Substitutions in a minibinder against an OprD family porin

The target is an outer membrane porin of the OprD family from Pseudomonas helleri.

Target sequence: MQPPRIKNQLACLAIVPIFGCSIVWGDENANHGFVEDSHLTLLSRNFYFNRNFLNGGSNSLGRNSFKPQSDRNGYAEEWAQGFMADFRSGWTPGTFGFGVDAYSYLGVKLDSGGGRTGLRLMPITDDGHPQDSFSKNGASVKAKLSKTMLYYGNLFPAVPVFSVNTVRLFPSSATGWMLQSDDIGSTHLDAGYFTSRGRGRLQ

Starting binder: GADPAHIPIPNDVEVTISADGDDSKVKPPPPLTLDRGGGDDDDDDDDDERILEAISLFLKLTARLNLLQRRRVREFRRRQRRRRQ

The two are predicted to dock like this:
Amino acid sequence: MQPPRIKNQLACLAIVPIFGCSIVWGDENANHGFVEDSHLTLLSRNFYFNRNFLNGGSNSLGRNSFKPQSDRNGYAEEWAQGFMADFRSGWTPGTFGFGVDAYSYLGVKLDSGGGRTGLRLMPITDDGHPQDSFSKNGASVKAKLSKTMLYYGNLFPAVPVFSVNTVRLFPSSATGWMLQSDDIGSTHLDAGYFTSRGRGRLQ
Amino acid sequence: GADPAHIPIPNDVEVTISADGDDSKVKPPPPLTLDRGGGDDDDDDDDDERILEAISLFLKLTARLNLLQRRRVREFRRRQRRRRQ
Repeated sequence: MQPPRIKNQLACLAIVPIFGCSIVWGDENANHGFVEDSHLTLLSRNFYFNRNFLNGGSNSLGRNSFKPQSDRNGYAEEWAQGFMADFRSGWTPGTFGFGVDAYSYLGVKLDSGGGRTGLRLMPITDDGHPQDSFSKNGASVKAKLSKTMLYYGNLFPAVPVFSVNTVRLFPSSATGWMLQSDDIGSTHLDAGYFTSRGRGRLQ
Repeated sequence: GADPAHIPIPNDVEVTISADGDDSKVKPPPPLTLDRGGGDDDDDDDDDERILEAISLFLKLTARLNLLQRRRVREFRRRQRRRRQ
């Protein structure tokens, strides 16, 4: 049994148990405290993406948008290193709990010179080159009563991973509020209102 | 319209650092005496060491996986040149 796909799956599984062991099993009660239940997640992503255009197609983005068709590349290529830091506080003790979440992301261009961008990993400058770096930051506040939570600020709504074949370097954030509750019988409630901030790059 | 044949592989390293959940917690802090000496068993020092070890692991894994990714990209680019001949 040697398909490479199994190796990738095993690497993912190894990461997951480490998280579960360190957080889920030590505690008996819900709210230990704002600091005591906080955690920081660090993620490093080295992401290379290459796409060939066939059947007469060419890359029409980036530097290629300034070139005649005959000079355009037949492929797009981006390579970036991303770093993500996500902080989530615990809840203050008491009948009402409060907390904050924050994030800071940094993306750095690696070897994608020549302006062969067009895959949405790095922002593109006005002259068609991928930016050397970019950052994305945000924060939100949260409140909790029983099993009902309200979040306000810069949030990450759930996005189905299966439905997207092209992945950006970082997830898209949205500004707004979100309410989640399991206090209504056996019903799980999700409600929210968001305004998109992504005009592509984060600028 | 694009050709999906050359799908990228993101190469991710993720580490989560919980604040003090402690095993056992902890301690009561007496007023401090400060450490009497050198043999320290201060809980704050243990938490700091744990956090630094997790960050060090994150950086080490990032560096190792970046080297692997550089080899993967080199092989992929070589295959692309052969296919385009």

Every structure and every effect on binding described here is predicted by computation, not measured.

The first mutant combines G21D and F58I and ranks far worse than the starting binder, which remains the working design. In the binder's helix, F58 lies against target L42, L43 and S44; the smaller isoleucine loses L43, and the pose shifts. Loop position 21 has no stable contact as either residue. Loss of the broad aromatic surface is a plausible cause, though the two substitutions are not separated.

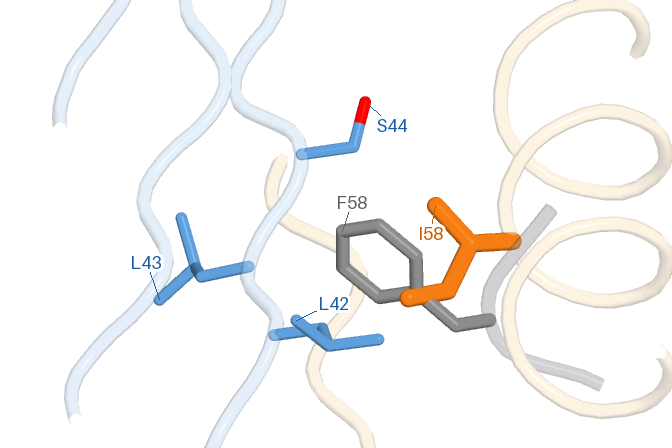
F58I beside target L42, L43 and S44, with the old side chain in gray, the new one in orange and target residues in blue. Dashes in these pictures mark polar contacts in a single prediction; the text follows the consensus of the predictions, so the two can differ.

D3Q leaves the ranking about where it was and is not kept. The aspartate, in a loop at the binder's N-terminus, only grazes target L54, and the glutamine finds no lasting partner in a shifted pose.

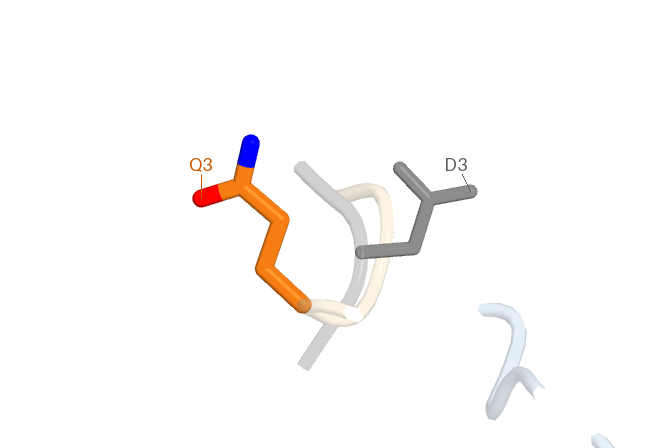
D3Q, with the old binder overlaid on the new pose and no target residue near enough to draw.

V73S is strongly disfavored by the calculation. The valine sits in the binder's helix against target Y48 and W79, and with serine no reliable pose is predicted. A small polar side chain probably cannot supply the hydrophobic contact that suits these rings.

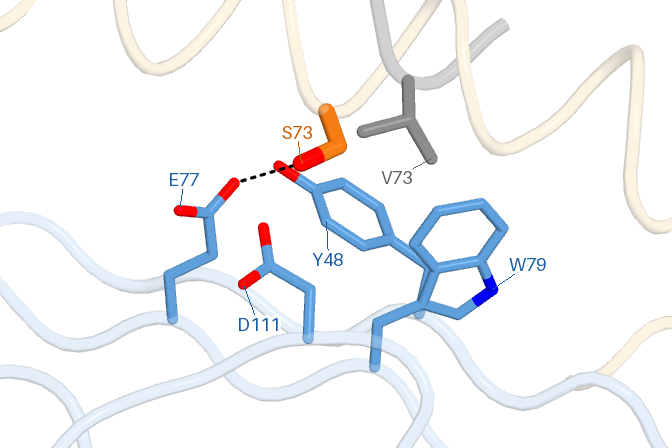
V73S with target Y48, E77, W79 and D111.

With D20H, the prediction is essentially unchanged, and the working design stays as it is. The loop aspartate brushes target E36, and the histidine brushes N31 as well in a shifted pose. Such glancing contacts seem to count for little.

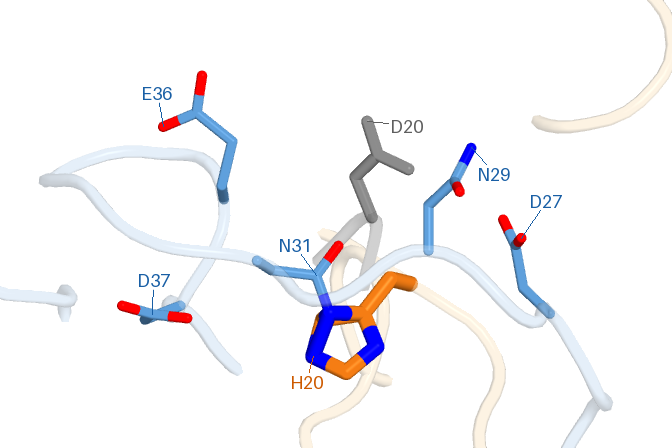
D20H near target N31, E36 and D37, with the old binder overlaid on the new pose.

P10M comes out ahead in the prediction and becomes the working design. In the binder's strand, the proline contacts target F47; methionine keeps that contact and also reaches R45. Its long, flexible side chain may suit both the ring and the aliphatic stem of the arginine. The pose also shifts, bringing binder H6 against target R51.

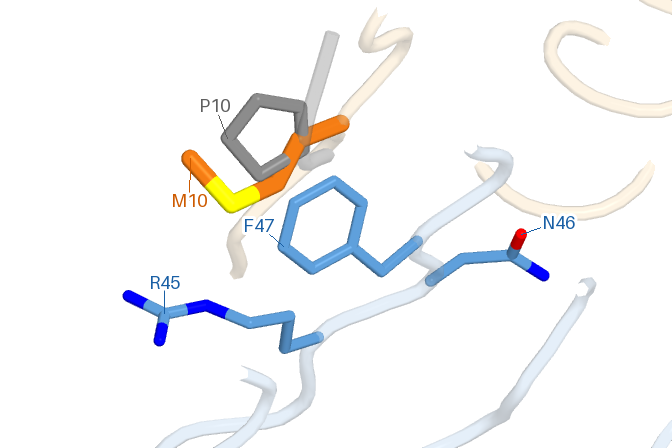
P10M with target R45, N46 and F47.

The pair E14F and T62N underperforms the working design in silico. Binder E14 lies against target T41 and L43, whereas phenylalanine at this strand position keeps only L43. In the helix, asparagine preserves the threonine's hydrogen bond to target S44. The lost T41 contact or the accompanying shift in pose may matter, but neither substitution can be blamed alone.

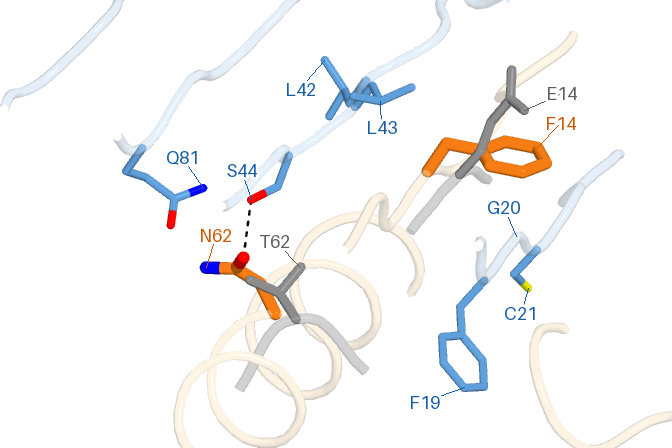
E14F and T62N with target residues including L42, L43, S44 and Q81, the old binder overlaid on the new pose.

A2V is computed to be about neutral and is not carried forward. This loop position trades a faint contact with target L54 for one with N55, so the added hydrophobic surface appears to go unused.

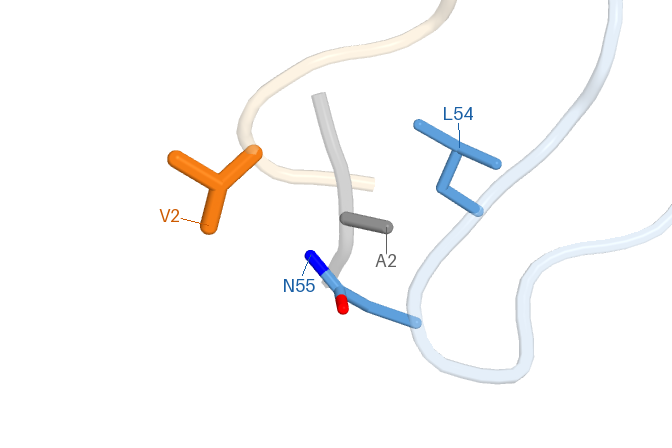
A2V with target L54 and N55.

Together, I17E and A19N rank worse. In the working design, binder I17 at the end of the strand and A19 in the following loop form backbone hydrogen bonds with target L40 and S38, respectively. The mutant loses both and adopts a different pose, with N19 just reaching target N52. Since these bonds involve the backbone, the polar side chains presumably upset the pairing indirectly.

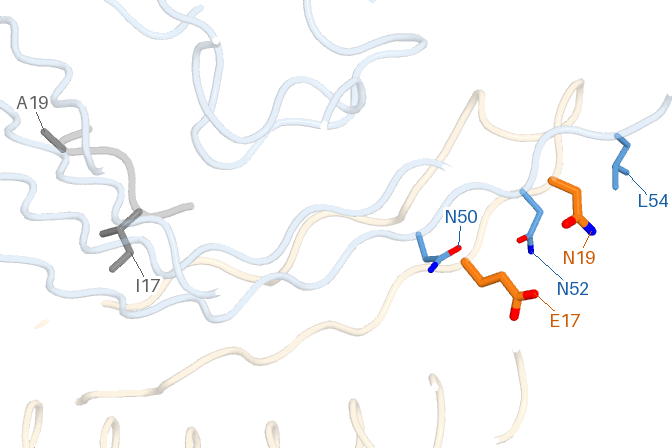
I17E and A19N with target N50, N52 and L54, the old binder overlaid on the new pose.

V73Y comes out far behind in the prediction. The tyrosine still meets target Y48 and W79 and even adds a hydrogen bond to D111. Along the binder's helix, however, Q69 loses its hydrogen bond to the target N46 backbone, R77 leaves target W79, and R84 loses its bond to target N52. The large ring may keep the helix from seating properly.

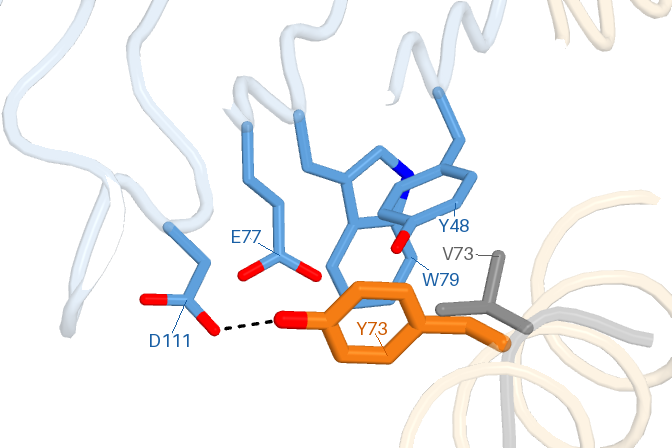
V73Y with target Y48, E77, W79 and D111.

At the same position, V73M is computed to be unfavorable. Methionine retains target Y48 and W79, but the pose shifts. Binder R77 gains contact with target Y48, while binder Q69 again loses its backbone partner and binder F76 leaves target N50. Taken with serine and tyrosine, this suggests that the site needs a side chain both hydrophobic and compact.

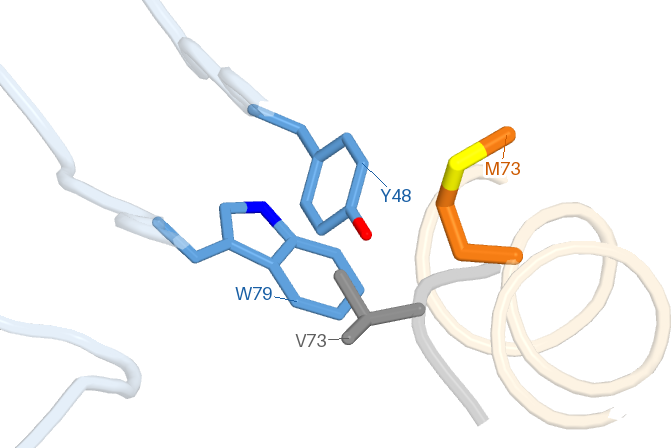
V73M with target Y48 and W79.

The calculation disfavors the mutant carrying E14G and R84Q. Glycine removes the strand side chain that rested on target T41 and L43. Near the end of the helix, glutamine gives up the arginine's hydrogen bond to target N52 and its contact with Y75, perhaps for lack of reach. Either loss could explain the result.

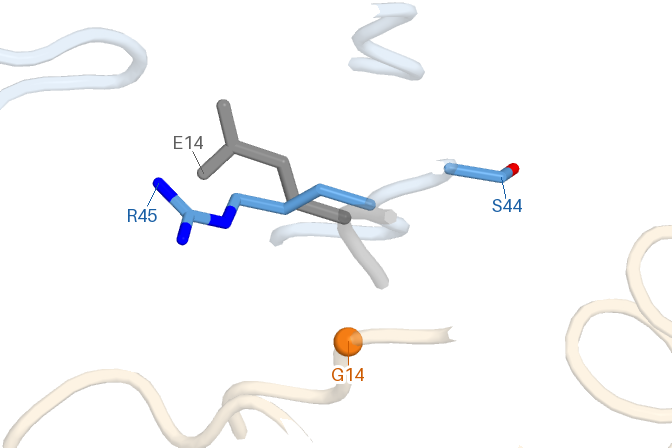
E14G with target S44 and R45, the old binder overlaid on the new pose.

P4D with I7T outperforms the working design in silico, and both are carried forward alongside P10M. The loop proline only skims target N52, whereas aspartate forms a salt bridge with target R51, lies against R51 and F53, and hydrogen bonds to the L54 backbone. Strand position 7 keeps its backbone bond to target N50 as either residue. The contacts point to the carboxylate as the likelier source of the gain, although P4D is not tested alone.

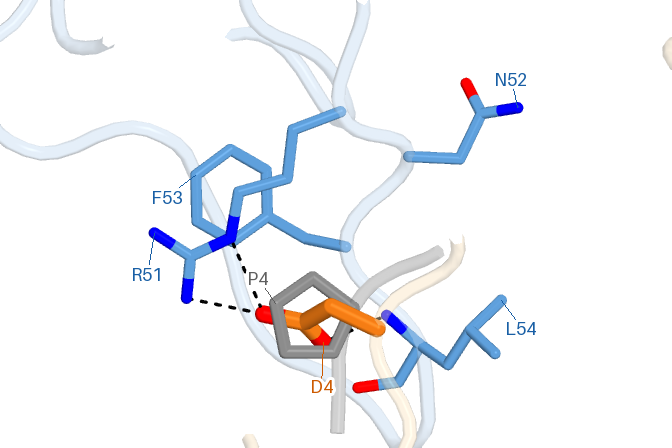
P4D with target R51, N52, F53 and L54.

L65F with R70S ranks about level with the new working design and is set aside. Helix position 65 has no persistent target contact before or after, and serine at binder position 70 still touches target W79, as arginine did. Binder R77 loses its own contact with W79 at no evident net cost.

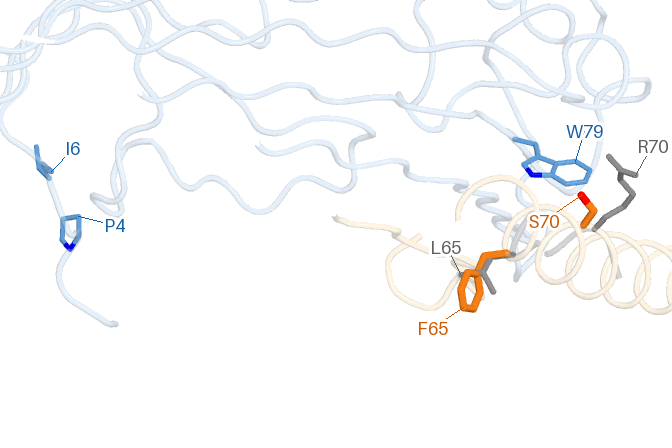
L65F and R70S with target P4, I6 and W79.

The combination of V13Y and A19S falls behind in the prediction. Binder positions 13 and 19 keep their backbone bonds to target S44 and S38. Serine exchanges the alanine's nonpolar contact with target V35 for hydrogen bonds to S38 and the backbones of V35 and E36. As the pose shifts, binder R77 loses its bond to the target D111 backbone and approaches the similarly charged target R116. These costs may outweigh the new bonds, but which substitution causes them is unresolved.

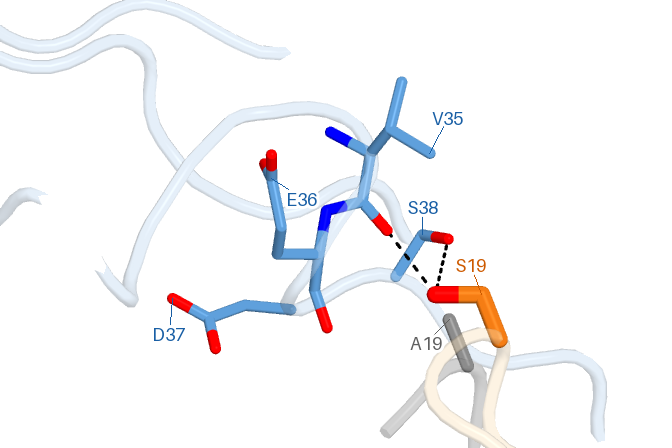
A19S with target V35, E36, D37 and S38.

G21N makes no clear difference to the ranking and is not adopted. Neither residue engages the target consistently from this loop, although the pose shifts and binder H6 picks up a contact with target V164.

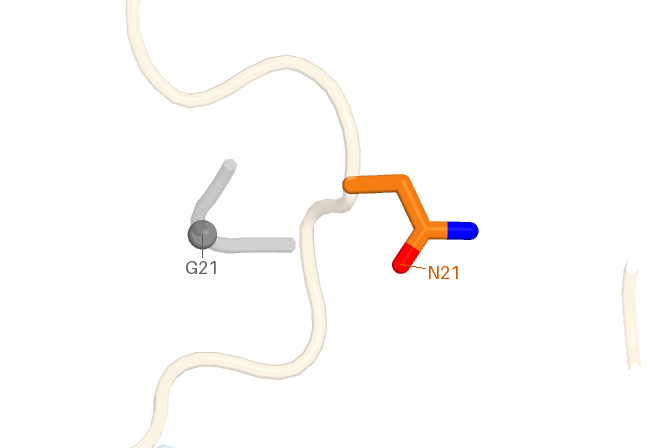
G21N, with the old binder overlaid on the new pose and no target residue near enough to draw.

The best design overall carries P4D, I7T and P10M. It ranks better than the starting binder, and its interface is predicted with confidence.

Final binder: GADDAHTPIMNDVEVTISADGDDSKVKPPPPLTLDRGGGDDDDDDDDDERILEAISLFLKLTARLNLLQRRRVREFRRRQRRRRQ

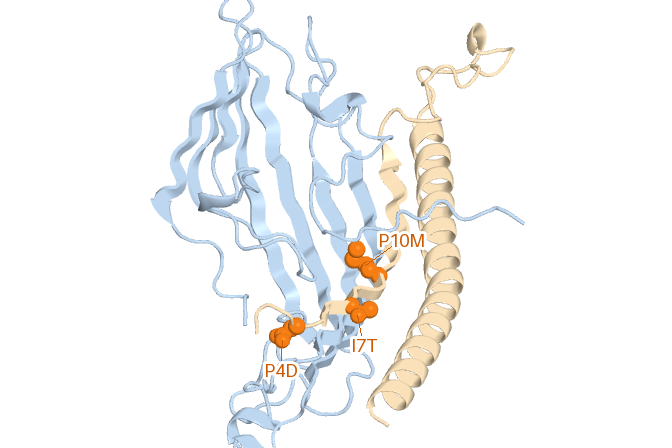
The final complex, with the target in pale blue, the binder in pale orange and the side chains of P4D, I7T and P10M as orange spheres.

For this target, the predictions favor a binder whose residues 5 to 19 pair backbone to backbone with the target from N52 to S38, with a helix lying alongside. On the strand side, they favor a long hydrophobic residue at binder position 10, against target R45 and F47. They also favor aspartate at position 4, facing target R51, though this is seen only together with threonine at position 7. Binder V13, E14, I17 and A19 are best retained, since every mutant that alters them ranks worse, in each case as a double substitution.

In the helix, the clearest preference is for a compact hydrophobic residue at position 73, against target Y48 and W79, where valine ranks above methionine and far above serine or tyrosine. An aromatic residue at position 58 is probably preferred over target L42, L43 and S44. The modelled interface also uses polar binder residues T62, N66 and Q69 for hydrogen bonds around target S44 and N46, and binder R77 for salt bridges with target E77 and D111, though none is tested in isolation. The substitutions tried singly at binder loop positions 2, 3, 20 and 21 offer no predicted gain, and the calculation argues against adding hydrogen bonds at the expense of the helix's existing contacts.